Biochemist: The target is a nuclear transport factor 2 family protein from Sporichthya.

Target sequence: MSMPAVLEDFFAAIEKRDVEAMSACFTEDATYATAVPLPALVGREAIVTMFGSLLGAVGSARFEIVGYTVDGDRVWTERIDHFTFGDRPVAIECMGVFELVEGDRIKAVRDYVDMNTWRERKGA

Starting binder: MKPTYTIEELREGYREGDPRAFAVIIFVLMFAEDEYTDEELEQAYKLLEQLDPEAAEALRRLQ

Computed backbone of the complex, before any changes:
């Protein structure tokens, strides 16, 4: 069992709020679906814009990996994503799949999350 | 429009082919709804519907 280094780098970049390091984890044409079935963000610039906006809106962000499975170039992750809005912590369970390319970069991400639960927890 | 984007700014960015405009629409609808009025959110959903009708229908199903 070994988490690919690029994913460890991506999760660390989010927690460190290092947008440049986060951007380097993706291929130029990567896609990121933030909550299937919403349409995916297409391209590194769009992904960086979304995460830059999110990191600017929260006081902290941390993707806790509860478990994962590697299946070739696909990594399935069970996460708890932790944020703070102001001083208020909000967390949400997420299942995310990462598709990688040779050269160890992220080509596609699909996150699955219960949006009703997210909105209830965020909206207090 | 200080730290937030107006719906008109997002529409213009999209028409000019700026991939960041779509990203901000998604960010607002998922993470920043409480920063906007109900009218502004309705305009954002209508914009998404015009830009990507299948996505708008999918979002509507999530309620």
């Amino acid at each position: 069992m070994s988490m690919p280094a690029v994913l460890e780098d991506f999760f660390a970049a989010i927690e460190k709020r290092d947008v440049e390091a986060m951007s380097a984890c993706f291929t130029e044409d990567a896609t990121y679906a933030t909550a299937v079935p919403l349409p995916a963000l297409v391209g590194r610039e769009a992904i960086v814009t979304m995460f830059g906006s999110l990191l600017g809106a929260v006081g902290s962000a941390r993707f806790e990996i509860v478990g994962y499975t590697v299946d070739g170039d696909r990594v399935w992750t069970e996460r708890i994503d932790h944020f703070t809005f102001g001083d208020r912590p909000v967390a949400i369970e997420c299942m995310g799949v990462f598709e990688l390319v040779e050269g160890d970069r992220i080509k596609a991400v699909r996150d699955y999350v219960d949006m009703n639960t997210w909105r209830e927890r965020k909206g207090a | 429009m200080k730290p937030t984007y107006t719906i008109e700014e997002l529409r213009e960015g999209y028409r000019e082919g700026d991939p960041r405009a779509f990203a901000v629409i998604i960010f607002v609808l998922m993470f920043a709804e409480d920063e906007y009025t109900d009218e502004e959110l309705e305009q954002a959903y209508k914009l998404l519907e015009q830009l990507d009708p299948e996505a708008a229908e999918a979002l509507r199903r999530l309620q």

Structural biologist: All structures and binding changes here are computed predictions, not measurements.

Biochemist: How's binding affected by F31E and D34K in the binder's second helix?

Structural biologist: Negatively, in the prediction. Phe31 originally packs against the target's Leu54 and Trp118, and Asp34 pairs with its Lys122. The mutant has no reliable pose. Charge on a greasy patch and lysine facing lysine could both hurt.

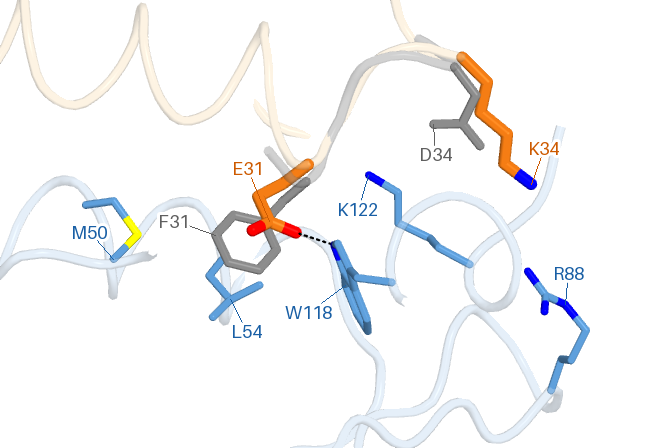
F31E and D34K near Leu54, Trp118 and Lys122, with old side chains gray, new ones orange and target residues blue. These views use one predicted model apiece and draw its polar contacts as dashes; the description keeps to bonds found in a majority of the models.

Biochemist: Would you expect E33Q to loosen the binder's hold?

Structural biologist: No, the modelled hold is about the same. The salt bridge to the target's Arg119 fades to a glancing contact, so it seems dispensable. The starting design remains the incumbent.

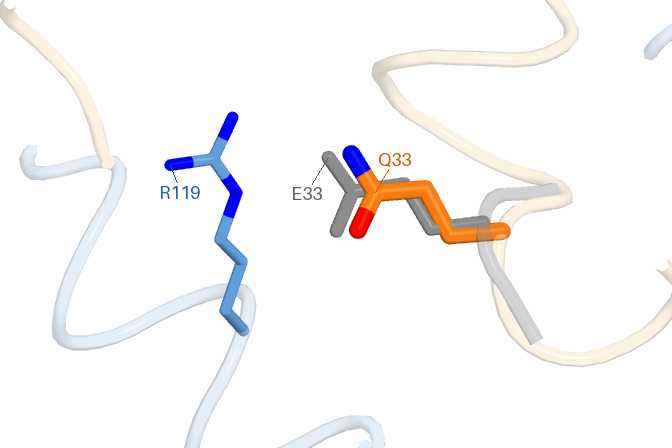
E33Q beside the target's Arg119.

Biochemist: If we make E33L, do we lose affinity?

Structural biologist: No, predicted affinity is kept. Leucine only grazes the target's Arg119, and binder Leu29 loses its backbone hydrogen bond there. Again the charge looks optional, but Glu33 stays.

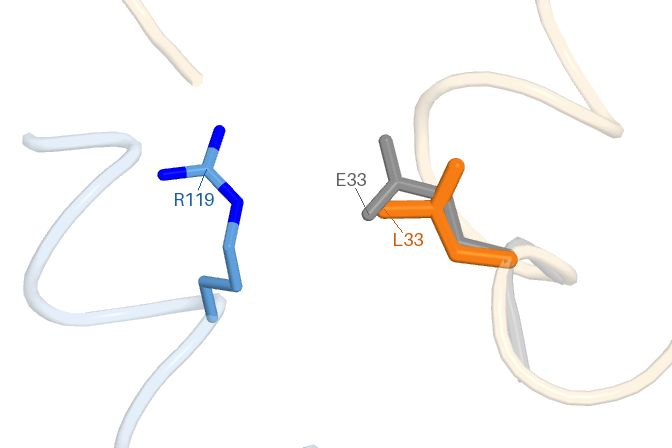
E33L beside the target's Arg119.

Biochemist: What does F27Y do to binding?

Structural biologist: It improves predicted binding, giving a new incumbent. The ring still lies on the target's Ser53 and Leu54 but leaves Ala57, while binder Leu59 gains a backbone hydrogen bond to Arg119. The hydroxyl has no evident partner, so the contacts don't fully explain the gain.

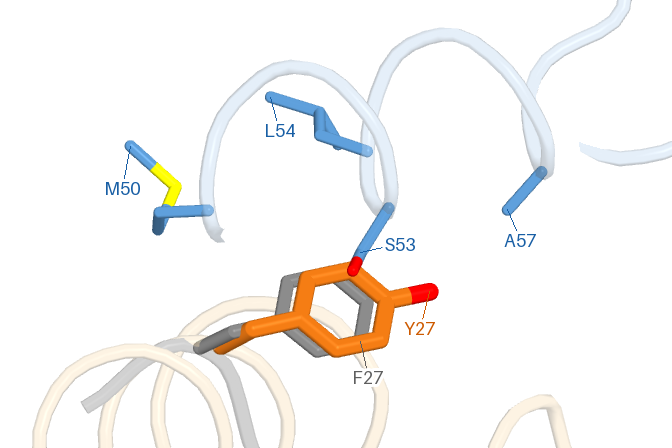
F27Y with the target's Ser53, Leu54 and Ala57.

Biochemist: Would R20H, V24R, D34N and A58Q together loosen the hold?

Structural biologist: No, the computed hold barely changes, and the incumbent stands. His20 replaces a salt bridge to the target's Glu45 with a hydrogen bond, Asn34 gives up the bridge to Lys122, and Arg24 and Gln58 only skim the surface. Neither bridge appears essential.

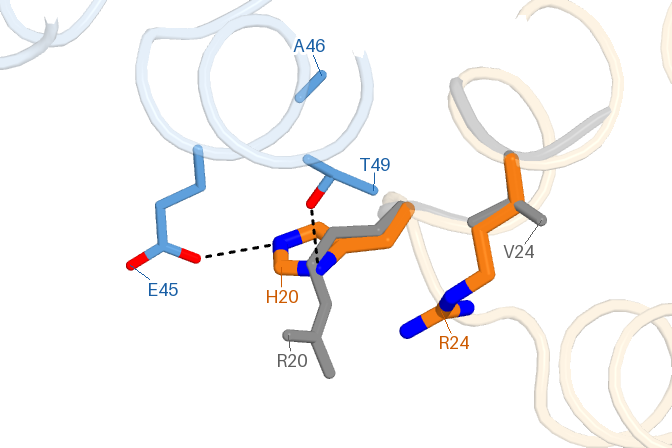
R20H and V24R near the target's Glu45 and Thr49.

Biochemist: Does F31P cost us affinity?

Structural biologist: Yes, predicted affinity falls sharply, with no dependable pose. Phe31 rests on the target's Met50, Leu54 and Trp118. Proline removes that ring and may also distort the helix.

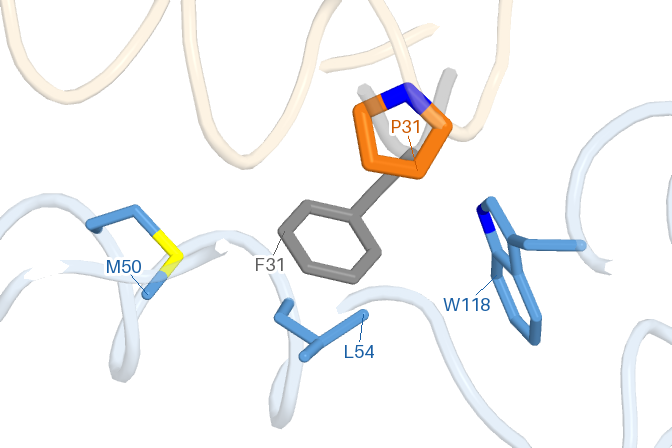
F31P, overlaid on the earlier design's pose, with the target's Met50, Leu54 and Trp118.

Biochemist: How's binding affected by F31L, D52P and A58L?

Structural biologist: Very negatively in the model, which leaves the pose uncertain. Binder Asp52 and Ala58 have little target contact to lose, so I suspect leucine can't fill Phe31's place, though the proline could also be responsible.

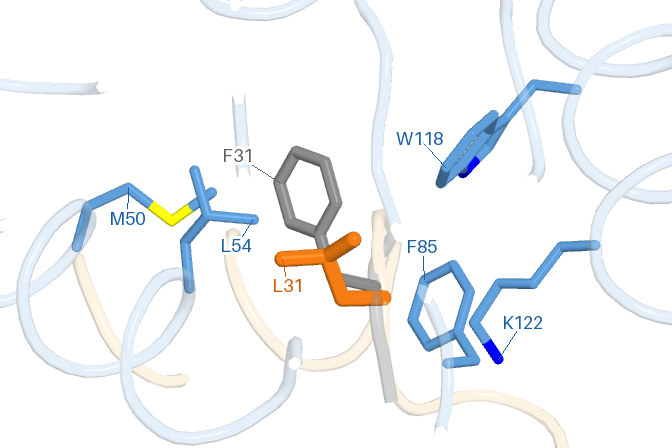
F31L among the target's Met50, Leu54, Phe85 and Trp118.

Biochemist: Would you expect F22Y, M30L, Q43E and D52S to weaken the grip?

Structural biologist: No, they're predicted to tighten it, and all carry forward. In helix two, Tyr22 keeps the packing on the target's Leu41 and adds packing and a hydrogen bond to Pro39's backbone. Leu30 trades the target's Thr34 for Leu38, retaining Met115. Glu43 and Ser52 make little or no contact. Better coverage of the target's Leu38 to Leu41 loop may outweigh the loss of backbone bonds to Arg119, but no swap is isolated.

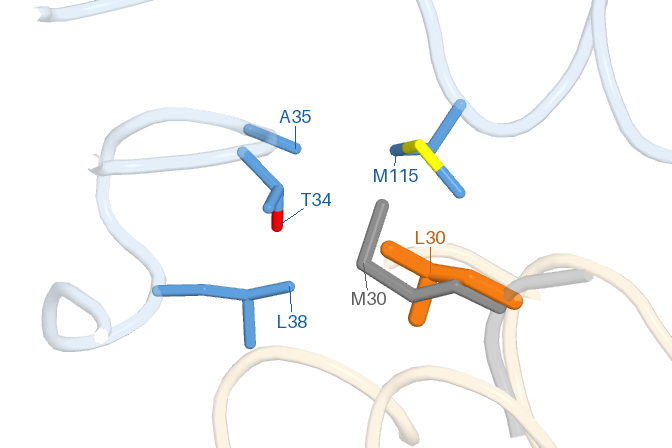
M30L with the target's Thr34, Leu38 and Met115.

Biochemist: If we make Y5W, Y22E and D34K, do we lose affinity?

Structural biologist: Yes, modelled affinity drops steeply, and no trustworthy pose emerges. The swaps remove Tyr5's hydroxyl, which bonds to the target's Ser53, take Tyr22's ring off Pro39 and Leu41, and reverse the charge facing Lys122. Any could contribute.

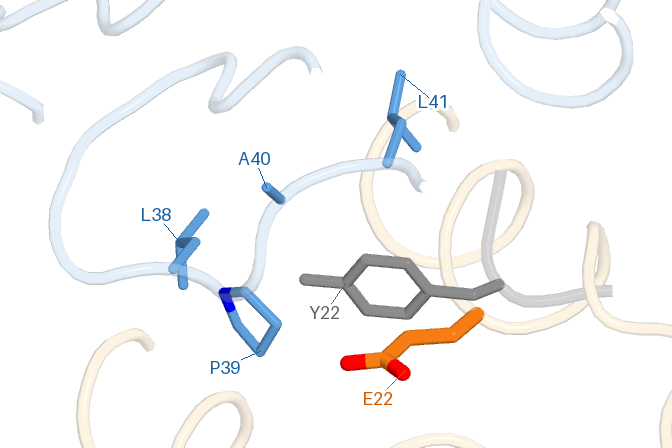
Y22E beside the target's Pro39 and Leu41.

Biochemist: What happens with Y22F, V24I, I26M and E33D?

Structural biologist: Predicted binding hardly moves, so we keep the incumbent. Phe22 loses the target's Pro39 but holds Leu41. Ile24 and Met26 now pack on its Thr49 and Leu38, and Asp33 pairs with Lys122 instead of Arg119. Gains may offset losses.

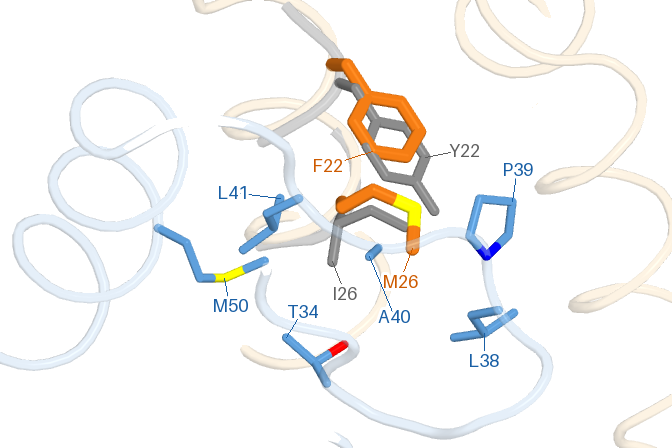
Y22F and I26M near the target's Leu38, Pro39 and Leu41.

Biochemist: Should P3T and A58I loosen the hold?

Structural biologist: No, the computed hold tightens, and this mutant becomes the incumbent. Unlike the proline, Thr3 settles on the target's Gly56 and Ala57, and neighboring Lys2 gains a backbone bond to Ser53. In helix four, Ile58 packs on the target's Pro37 and Leu38, where alanine scarcely reaches. Either patch could help.

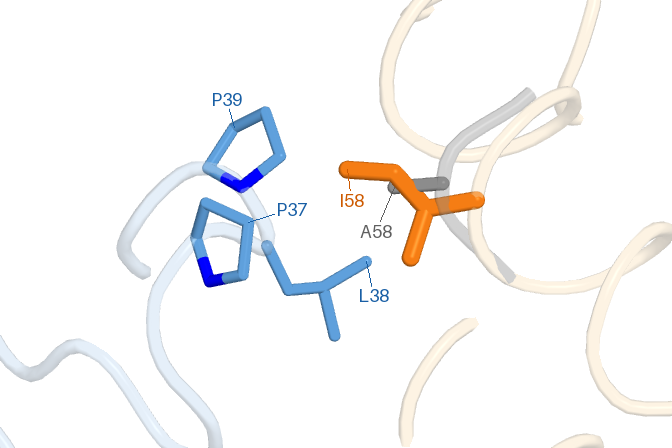
A58I with the target's Pro37 and Leu38.

Biochemist: Do we lose affinity with Y5F and S52M?

Structural biologist: Yes, predicted affinity falls. Met52 gains packing on the target's Pro39, but Phe5 can't make tyrosine's hydrogen bond to Ser53. That bond may matter, or bulk at binder position 52 may be unwelcome.

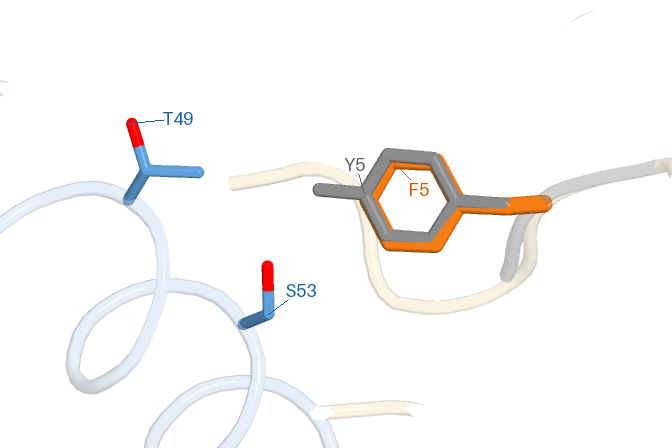
Y5F near the target's Thr49 and Ser53.

Biochemist: How's binding affected by Y22R and S52I?

Structural biologist: It's predicted to suffer badly. Arg22 bonds to the backbone of the target's Ala40 but abandons Pro39 and Leu41, and binder Leu30 loses Met115. Ile52 packs on Pro39, which apparently can't make up for the missing ring.

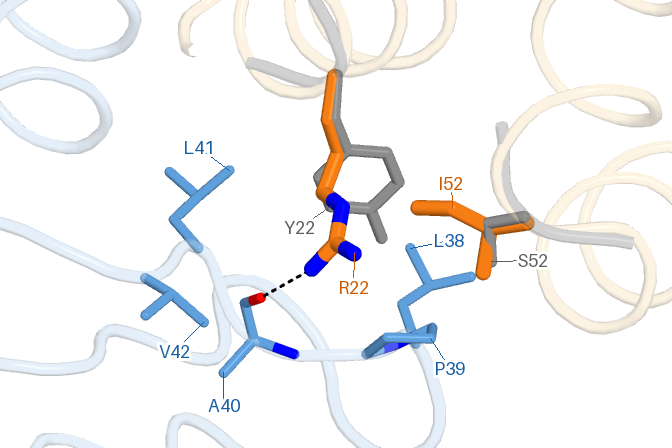
Y22R and S52I along the target's Pro39, Ala40 and Leu41.

Biochemist: Would you expect Y27M, L30K and E54D to loosen the hold?

Structural biologist: Yes, greatly, in the model. Met27 preserves packing on the target's Ser53 and Leu54, and Lys30 adds hydrogen bonds to Thr34, while the shorter Asp54 loses Pro39. Putting a charge beside the target's Met115 may cost more than those bonds repay, but the swaps can't be separated.

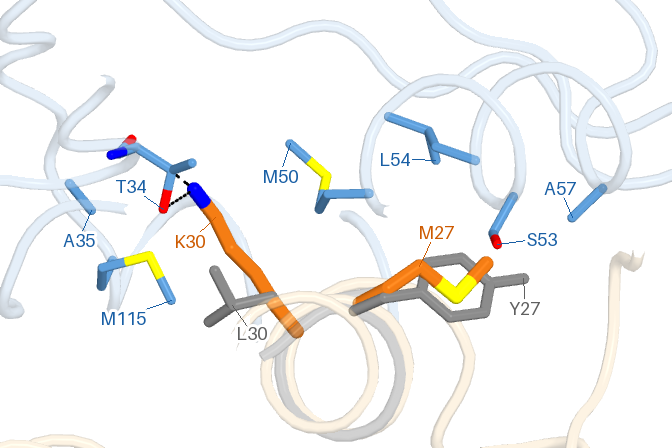
L30K and Y27M with the target's Thr34, Ser53, Leu54 and Met115.

Biochemist: If we make Y22Q alone, do we lose affinity?

Structural biologist: Yes, predicted affinity plunges. Glutamine merely brushes the target's Pro39 and Ala40, losing tyrosine's packing and hydrogen bond. Binder Leu30 and Glu54 also lose their packing on Met115 and Pro39. Since phenylalanine is tolerated in an earlier mutant, the ring probably matters more than the hydroxyl.

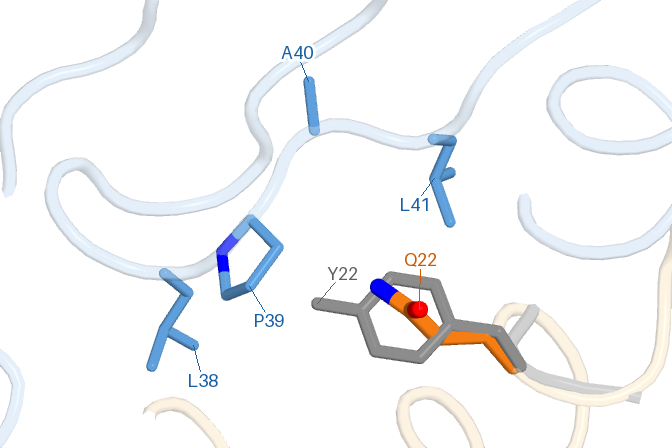
Y22Q beside the target's Pro39, Ala40 and Leu41.

Biochemist: What do M1F, Y45L and L59F do to binding?

Structural biologist: They strengthen it in the prediction, and all are kept. Met1 packs only on the target's Gly52, whereas Phe1 also covers Val19, Val48 and Thr49. Phe59 retains Leu38 and reaches Met115, which binder Leu30 releases. Positions 45 and 59 give up hydrogen bonds to the target's Arg119, so broader hydrophobic contact plausibly drives the gain.

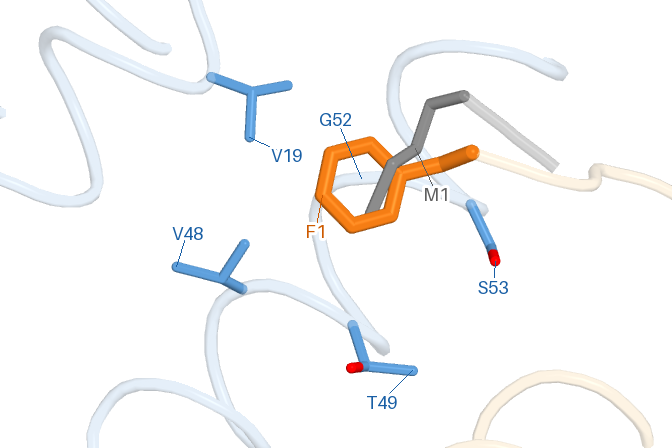
M1F with the target's Val19, Val48, Thr49 and Gly52.

Biochemist: Which design comes out best overall?

Structural biologist: That last mutant, with a confidently modelled interface and far better predicted binding than the start.

Final binder: FKTTYTIEELREGYREGDPRAYAVIIYVLLFAEDEYTDEELEEALKLLEQLSPEAAEIFRRLQ

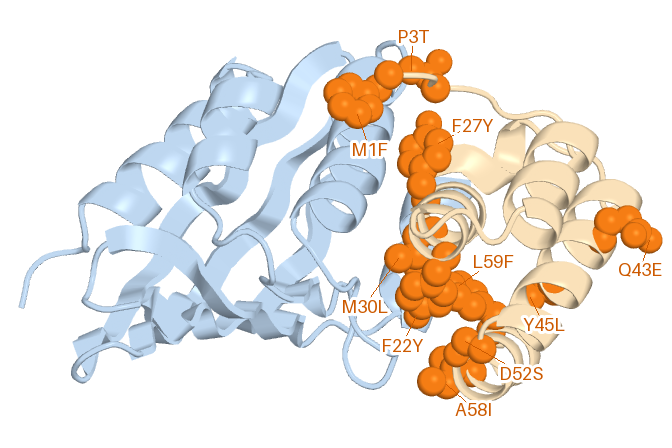
The final complex, with the target pale blue, the binder pale orange and side chains that differ from the start as orange spheres.

Biochemist: So what does this target want from a binder?

Structural biologist: The predictions favor aromatic rings on helix two: position 22 against the target's Pro39 and Leu41, Tyr27 on Ser53 and Leu54, and Phe31 on Met50, Leu54 and Trp118. With less certainty, since these come from combined swaps, they favor hydrophobic Phe1, Leu30, Ile58 and Phe59, plus Thr3 and Tyr5 along the target's Ser53 to Ala57 stretch.

The salt bridges from binder positions 20, 33 and 34 look negotiable. Avoid glutamine at 22 and proline at 31. Charges at 22, 30 or 31, lysine at 34 and bulky hydrophobics at 52 also warrant caution, as they appear only in mutants with weaker predicted binding.